# Designing a nanobody against a DUF86 protein

The target is a DUF86 domain-containing protein from the Rhizobium/Agrobacterium group.

Target sequence: MSFDRGRLLDHIEQMEEAAENAIAFVSNSEKIDVIRDIKTQMAVSMALVILGESVAKVLRLNPHIGDDHPEIPWMKIKAMRNLVAHDYFELEFEVVWKTVREDLPQLLAQLRALRHIHAQGE

Starting nanobody, numbered sequentially along the chain: EVQLVESGGGLVQPGGSLTLSCAASGFTFSINTMAWYRQAPGKKRELVAGILSDGRTRYMDSVKGRFTISRDNAKNSVYLQMNSLRAEDTAVYYCAAIVRDRFPSEYWGQGTLVTVSS

Structures and outcomes here are computed, not measured, with each swap's effect inferred from how a model rates the predicted interface.

## 1. p.Asp101Ile/p.Arg102Ile/p.Ser105Asp

In the binder's CDR3 loop, Asp101 makes a backbone hydrogen bond to target Lys76, which Ser105 grazes. Binder Arg102 contacts target Glu71, Pro73 and Gln110. What do two isoleucines and an aspartate do here?

Result: The calculation strongly disfavors the variant and cannot place it reliably. Lost polar contacts may matter, but no single swap can be blamed.

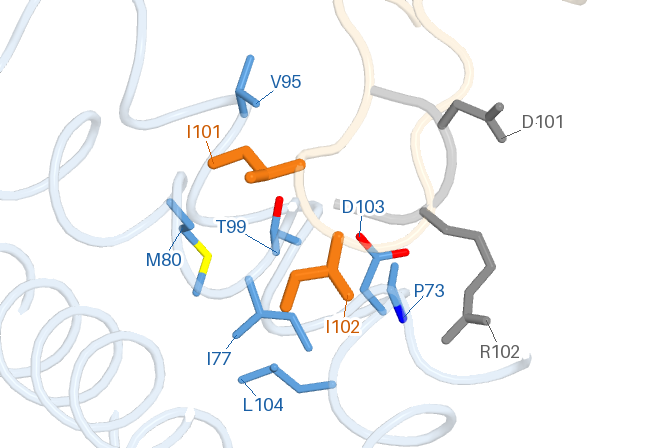
Swaps p.Asp101Ile/p.Arg102Ile with target Pro73, Ile77 and Asp103; in close-ups, old side chains are gray, new ones orange and target residues blue. Each close-up shows one of several predicted models, with close polar atoms joined by dashes; the text goes by what most predictions agree on, which may be fewer bonds.

## 2. p.Arg100Tyr

Binder Arg100, in CDR3, lies against target Lys98 and forms salt bridges with target Glu102 and Asp103. How does an uncharged ring compare?

Result: By the model, this variant is more likely to bind, and it becomes the running best. Tyr100 rests on target Val95 and Lys98 and hydrogen-bonds to Asp103. Ring packing with a polar tip may suit this helix better than charge pairing.

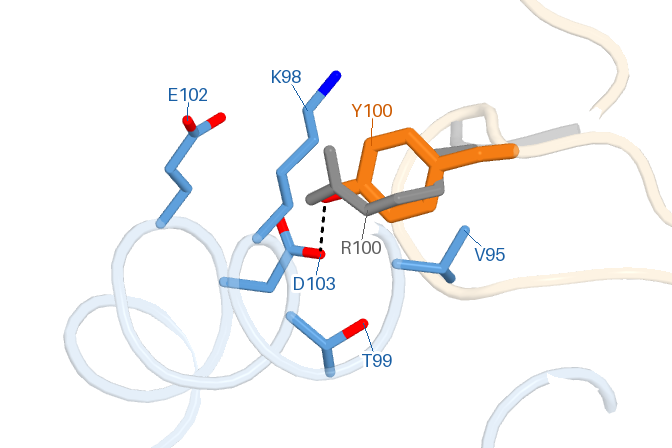
Swap p.Arg100Tyr with target Val95, Lys98, Glu102 and Asp103.

## 3. p.Glu106Phe

Binder Glu106, late in CDR3, leans on target Leu83. What if phenylalanine faces that leucine?

Result: The calculation disfavors the swap. Phe106 touches the same leucine and gains no partner, so extra hydrophobic bulk seems to buy nothing.

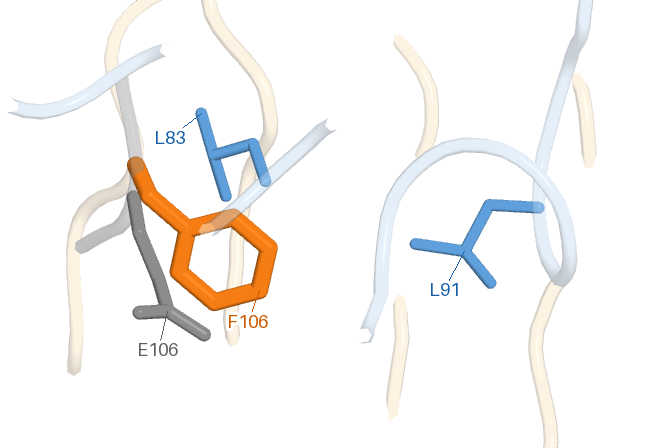
Swap p.Glu106Phe with target Leu83 and Leu91.

## 4. p.Arg102Pro/p.Ser105Thr

Binder Arg102 touches target Pro73 and hydrogen-bonds to Glu71, Lys76 and Gln110, while binder Ser105 skims Lys76. How do proline and threonine fare?

Result: The calculation favors the pair, and both are carried forward. Neither new residue does more than brush the target. Binder Ile98 and Tyr100 gain contact with target Leu83 and Thr99, respectively, while binder Leu52 leaves target Glu92 and binder Pro104 leaves Leu83. Proline may stiffen the loop usefully, though its effect is not isolated.

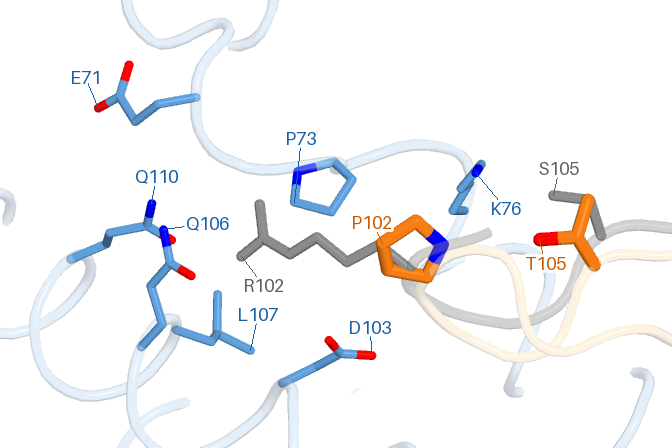
Swaps p.Arg102Pro/p.Ser105Thr with target Glu71, Pro73, Lys76 and Gln110.

## 5. p.Pro104Asp

Binder Pro104, in CDR3, nestles against target Met80, Val95 and Thr99. What happens with aspartate there?

Result: The model finds binding far less likely and gives no dependable placement. Burying a charge against this largely nonpolar patch is probably costly.

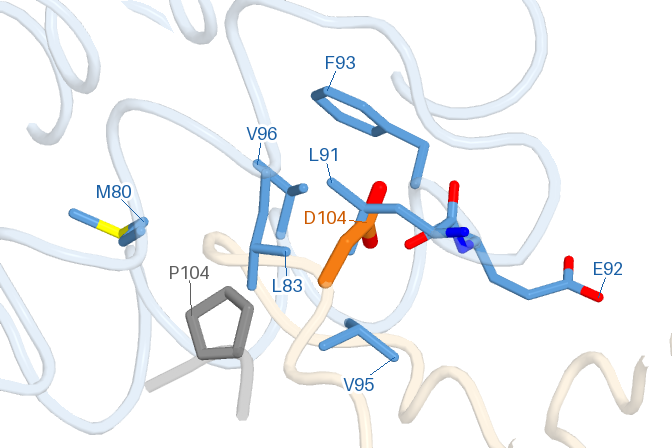
Swap p.Pro104Asp, overlaid on the earlier pose, with target Met80, Leu83 and Val95.

## 6. p.Tyr100Arg/p.Asp101Glu/p.Glu106Asn

Binder Tyr100 contacts target Lys98, Thr99 and Asp103, and binder Asp101 bonds to target Lys76. Binder Glu106 touches target Leu83, near the like-charged Glu90. What follows from restoring arginine, lengthening one acid and neutralizing the other?

Result: This combination is heavily disfavored by the calculation. Arg100 regains its salt bridges, but the binder shifts, and its Thr33 and Tyr37 lose target Glu90. Those losses may outweigh the restored charge pairs.

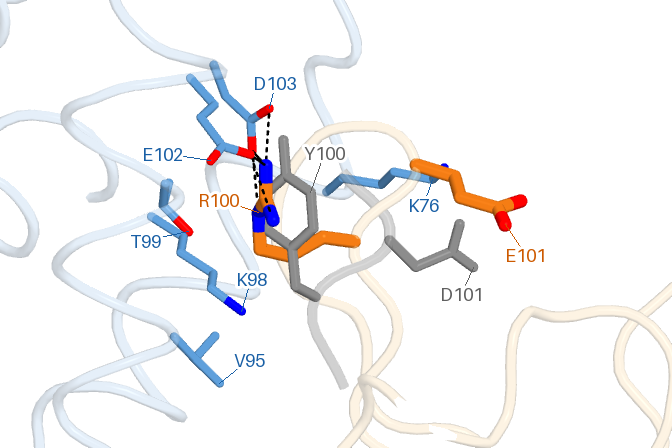
Swaps p.Tyr100Arg/p.Asp101Glu with target Lys76, Glu102 and Asp103.

## 7. p.Arg58Trp/p.Phe103Ile

Binder Arg58, in CDR2, touches target Phe89. Binder Phe103, in CDR3, sits among target Pro73, Ile77, Met80, Thr99, Asp103 and Leu104. What comes of adding one aromatic side chain and removing another?

Result: Binding is much less likely by the model, which settles on no trustworthy arrangement. Isoleucine may fill the ring's pocket poorly, though tryptophan could also contribute.

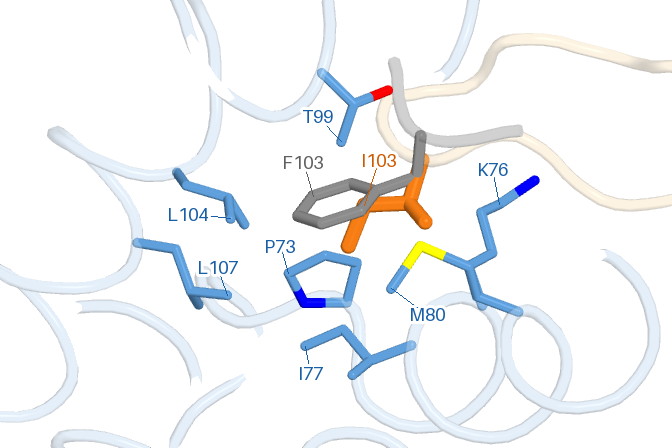
Swap p.Phe103Ile with target Pro73, Ile77, Met80 and Leu104.

## 8. p.Ile98Val

Binder Ile98, early in CDR3, touches target Leu83, Tyr88, Glu90 and Leu91. Does removing one carbon matter?

Result: The calculation is essentially indifferent, so Ile98 stays. Val98 keeps only the leucine contacts, suggesting that the others add little.

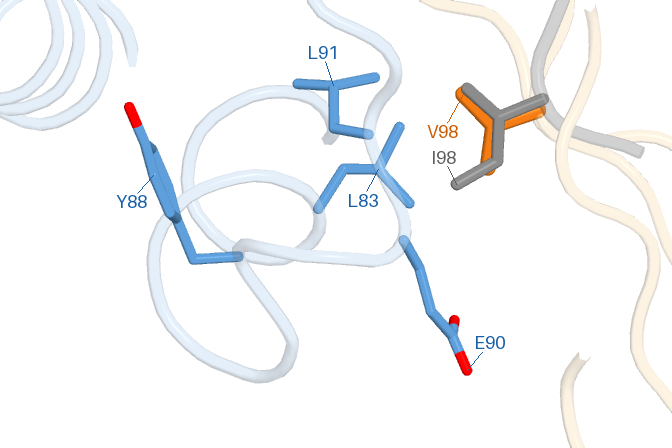
Swap p.Ile98Val with target Leu83, Tyr88, Glu90 and Leu91.

## 9. p.Arg58Leu/p.Thr105Tyr

Binder Arg58 lies against target Phe89, while binder Thr105 only grazes target Lys76 and Leu83. How are leucine and tyrosine received?

Result: The calculation strongly disfavors them. Leu58 meets target Glu90 and Leu91, and Tyr105 meets target Lys76 and Ala79. The binder moves, however, losing hydrogen bonds from its Thr33 to target Glu92 and its Tyr37 to target Glu90. The new packing apparently cannot compensate.

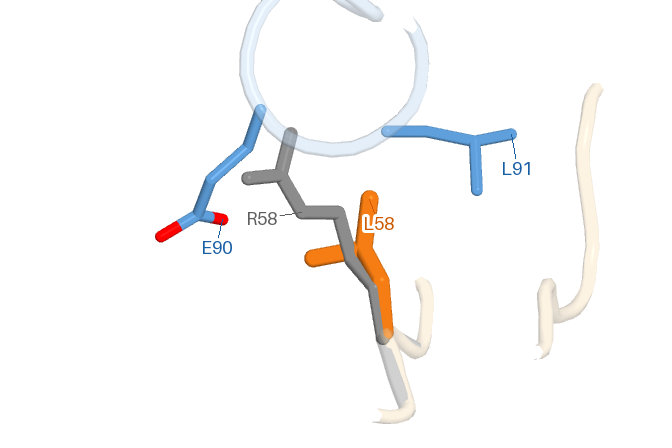
Swap p.Arg58Leu with target Glu90 and Leu91, the old binder overlaid on the new pose.

## 10. p.Pro102Trp/p.Thr105Met

Binder Pro102 lightly touches target Lys76 and Asp103, and binder Thr105 is similarly peripheral, by target Lys76 and Leu83. What do larger side chains bring?

Result: By the model, the variant is far less likely to bind, and its position is uncertain. Added bulk or lost proline rigidity may disturb the loop.

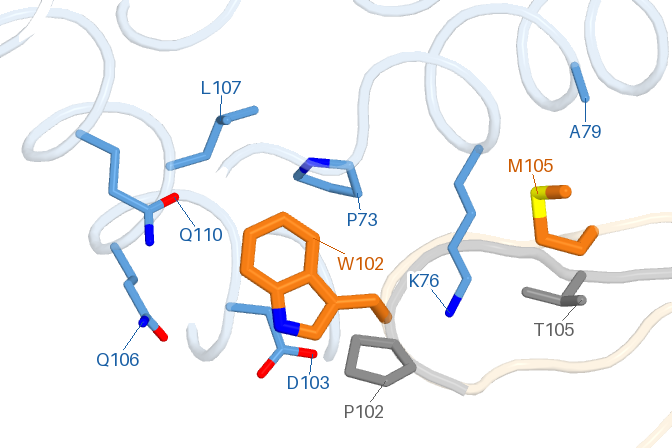
Swaps p.Pro102Trp/p.Thr105Met with target Pro73, Lys76, Ala79 and Asp103.

## 11. p.Ser53Asn/p.Pro104Arg/p.Glu106Asp

Binder Ser53, in CDR2, hydrogen-bonds to target Glu92. Binder Pro104 contacts target Met80, Val95 and Thr99, and binder Glu106 contacts target Leu83. What if all three change?

Result: The variant is strongly disfavored by the calculation, with no reliable complex to inspect. Charge at binder position 104 is again a suspect, but the other swaps may share responsibility.

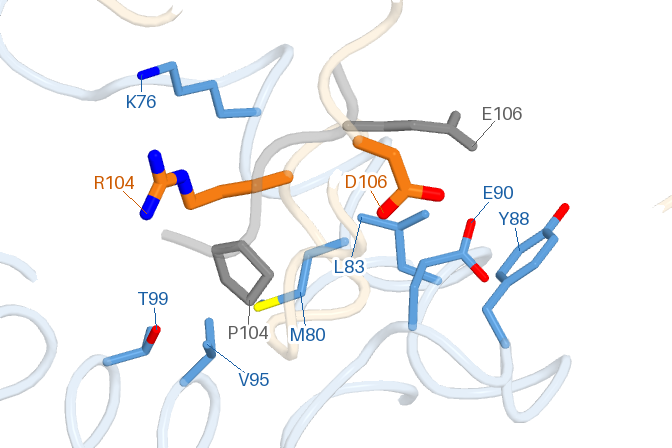
Swaps p.Pro104Arg/p.Glu106Asp, overlaid on the earlier pose, with target Met80, Leu83, Glu90 and Val95.

## 12. p.Phe103Asn

Binder Phe103 fills the pocket around target Ile77, Met80 and Leu104, with a backbone hydrogen bond to target Asp103. How does a small amide compare?

Result: Binding becomes far less likely by the model, and no convincing placement emerges. Asparagine is probably too small and polar for this pocket.

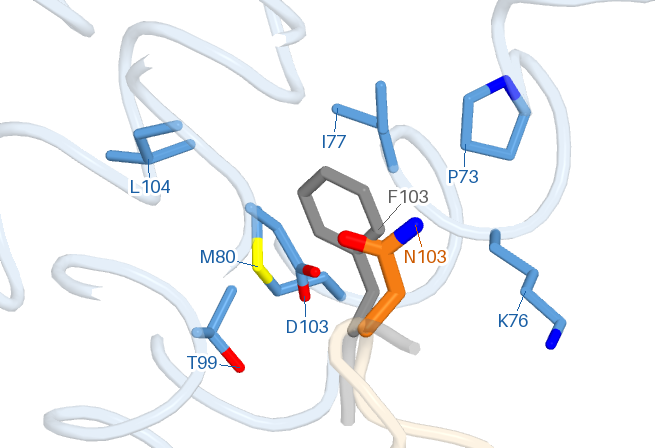
Swap p.Phe103Asn, overlaid on the earlier pose, with target Ile77, Met80 and Leu104.

## 13. p.Phe103Leu

Binder Phe103 spans from target Pro73 to Leu104. Can leucine, also hydrophobic, stand in?

Result: The calculation disfavors it, though less severely than asparagine. Leu103 keeps the backbone bond and touches target Pro73, Lys76 and Asp103, but misses Ile77, Met80, Thr99 and Leu104. The ring's size and shape seem to matter along with its hydrophobicity.

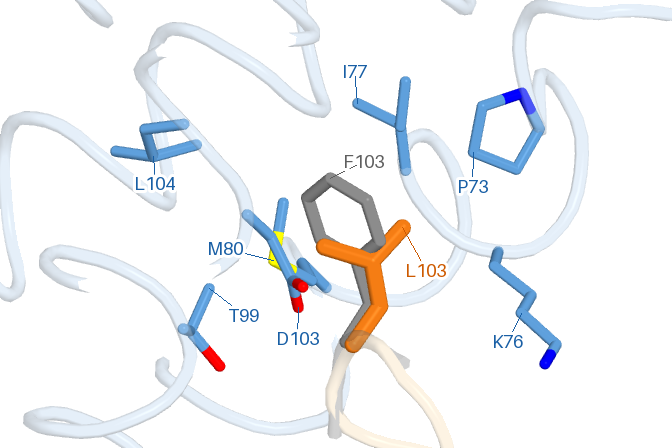
Swap p.Phe103Leu with target Pro73, Ile77, Met80 and Leu104.

## 14. p.Gly50Pro

Binder Gly50, in CDR2, scarcely reaches target Phe89. What does proline's ring change?

Result: The model finds binding about as likely as before, so Gly50 remains. Pro50 does rest against target Phe89, but an added contact need not bring a predicted gain.

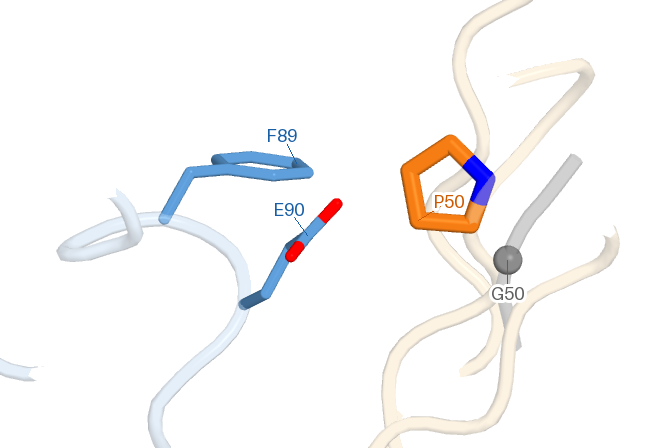
Swap p.Gly50Pro with target Phe89 and Glu90.

## 15. p.Leu52Thr

Binder Leu52, also in CDR2, sits against target Phe89. How does a smaller, more polar residue fare?

Result: Favored by the calculation, this variant becomes the running best. Thr52 still touches Phe89, and binder Ile98 gains contact with target Asp87. These contacts do not clearly explain the gain.

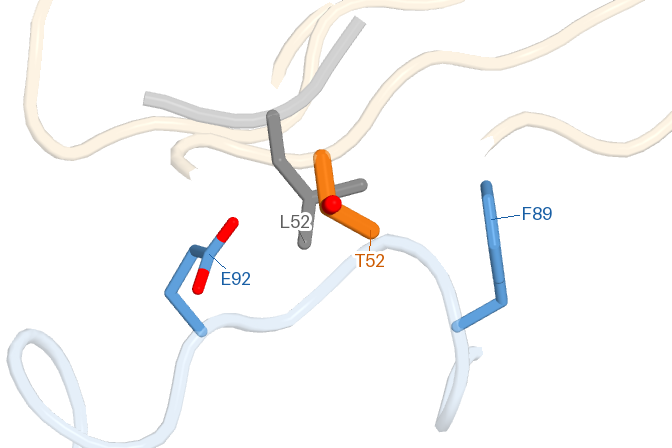
Swap p.Leu52Thr with target Phe89 and Glu92.

## 16. p.Thr52Arg/p.Arg56Ile/p.Glu106Arg

Binder Thr52 touches target Phe89, which binder Arg56 in CDR2 only skims. Binder Glu106 rests on target Leu83, near the acidic Asp87 and Glu90. What does redistributing charge do?

Result: The variant is more likely to bind by the model, and all three swaps are kept. Arg52 retains Phe89, hydrogen-bonds to its backbone and forms a salt bridge with target Glu92. Arg106 pairs with target Asp87 and Glu90, while Ile56 stays marginal. Complementing this acidic stretch probably helps, although no swap is tested alone.

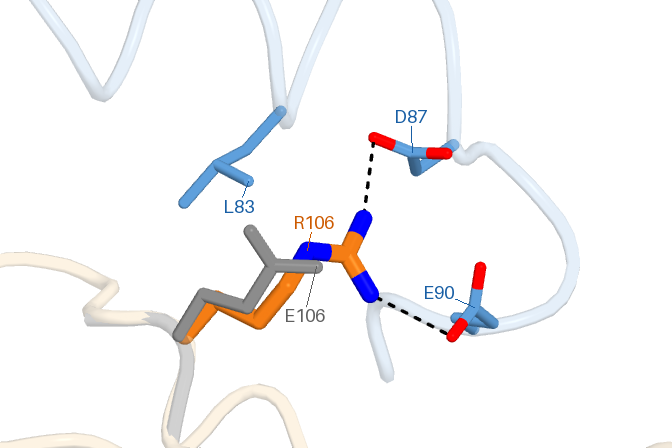
Swap p.Glu106Arg with target Leu83, Asp87 and Glu90.

## 17. p.Tyr100Phe/p.Asp101Asn/p.Pro104Leu

Binder Tyr100 hydrogen-bonds to target Asp103, and binder Asp101 now has a salt bridge to target Lys76. Binder Pro104 touches target Met80, Leu91, Val95 and Thr99. How does a less polar loop compare?

Result: The calculation disfavors it. Phe100 and Leu104 add contacts with target Glu102 and Val96, respectively, but that hydrogen bond and salt bridge disappear, and binder Phe103 loses target Thr99 and Leu104. Any of these losses could be responsible.

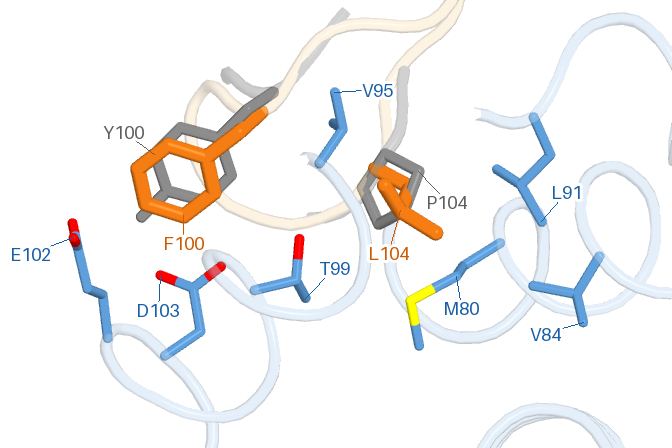
Swaps p.Tyr100Phe/p.Pro104Leu with target Met80, Val95, Thr99 and Asp103.

## What this target wants from a binder

The overall best is variant 16, far more likely to bind than the start by the model. It carries p.Leu52Arg/p.Arg56Ile/p.Arg100Tyr/p.Arg102Pro/p.Ser105Thr/p.Glu106Arg.

Final sequence: EVQLVESGGGLVQPGGSLTLSCAASGFTFSINTMAWYRQAPGKKRELVAGIRSDGITRYMDSVKGRFTISRDNAKNSVYLQMNSLRAEDTAVYYCAAIVYDPFPTRYWGQGTLVTVSS

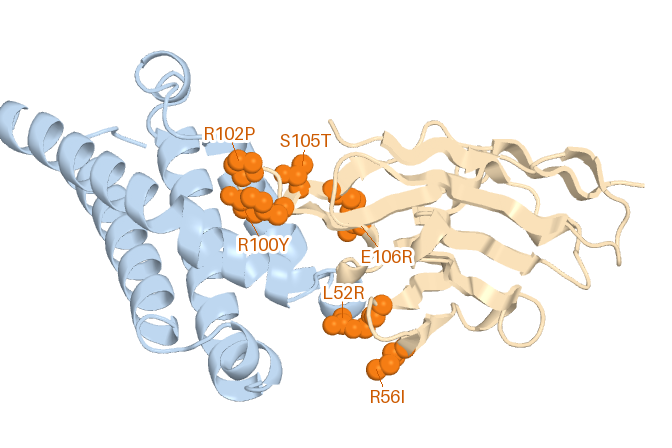
The final complex, with the target pale blue, the binder pale orange and side chains that differ from the start as orange spheres.

The predictions favor a hydrophobic CDR3 core: binder Phe103 among target Ile77, Met80 and Leu104, binder Pro104 against target Met80 and Val95, and isoleucine or valine at binder position 98. Beside it, they favor binder Tyr100 bonding to target Asp103 and binder Asp101 pairing with target Lys76, with compact proline and threonine at binder positions 102 and 105.

Facing target Asp87, Glu90 and Glu92, the favored design offers Arg52 and Arg106, along with hydrogen bonds from its Thr33, Tyr37 and Ser53.

The predictions argue against shrinking binder Phe103, putting charge at position 104, and combinations that load positions 102 and 105 with hydrophobic bulk or pull the binder's hydrogen bonds away from target Glu90 and Glu92.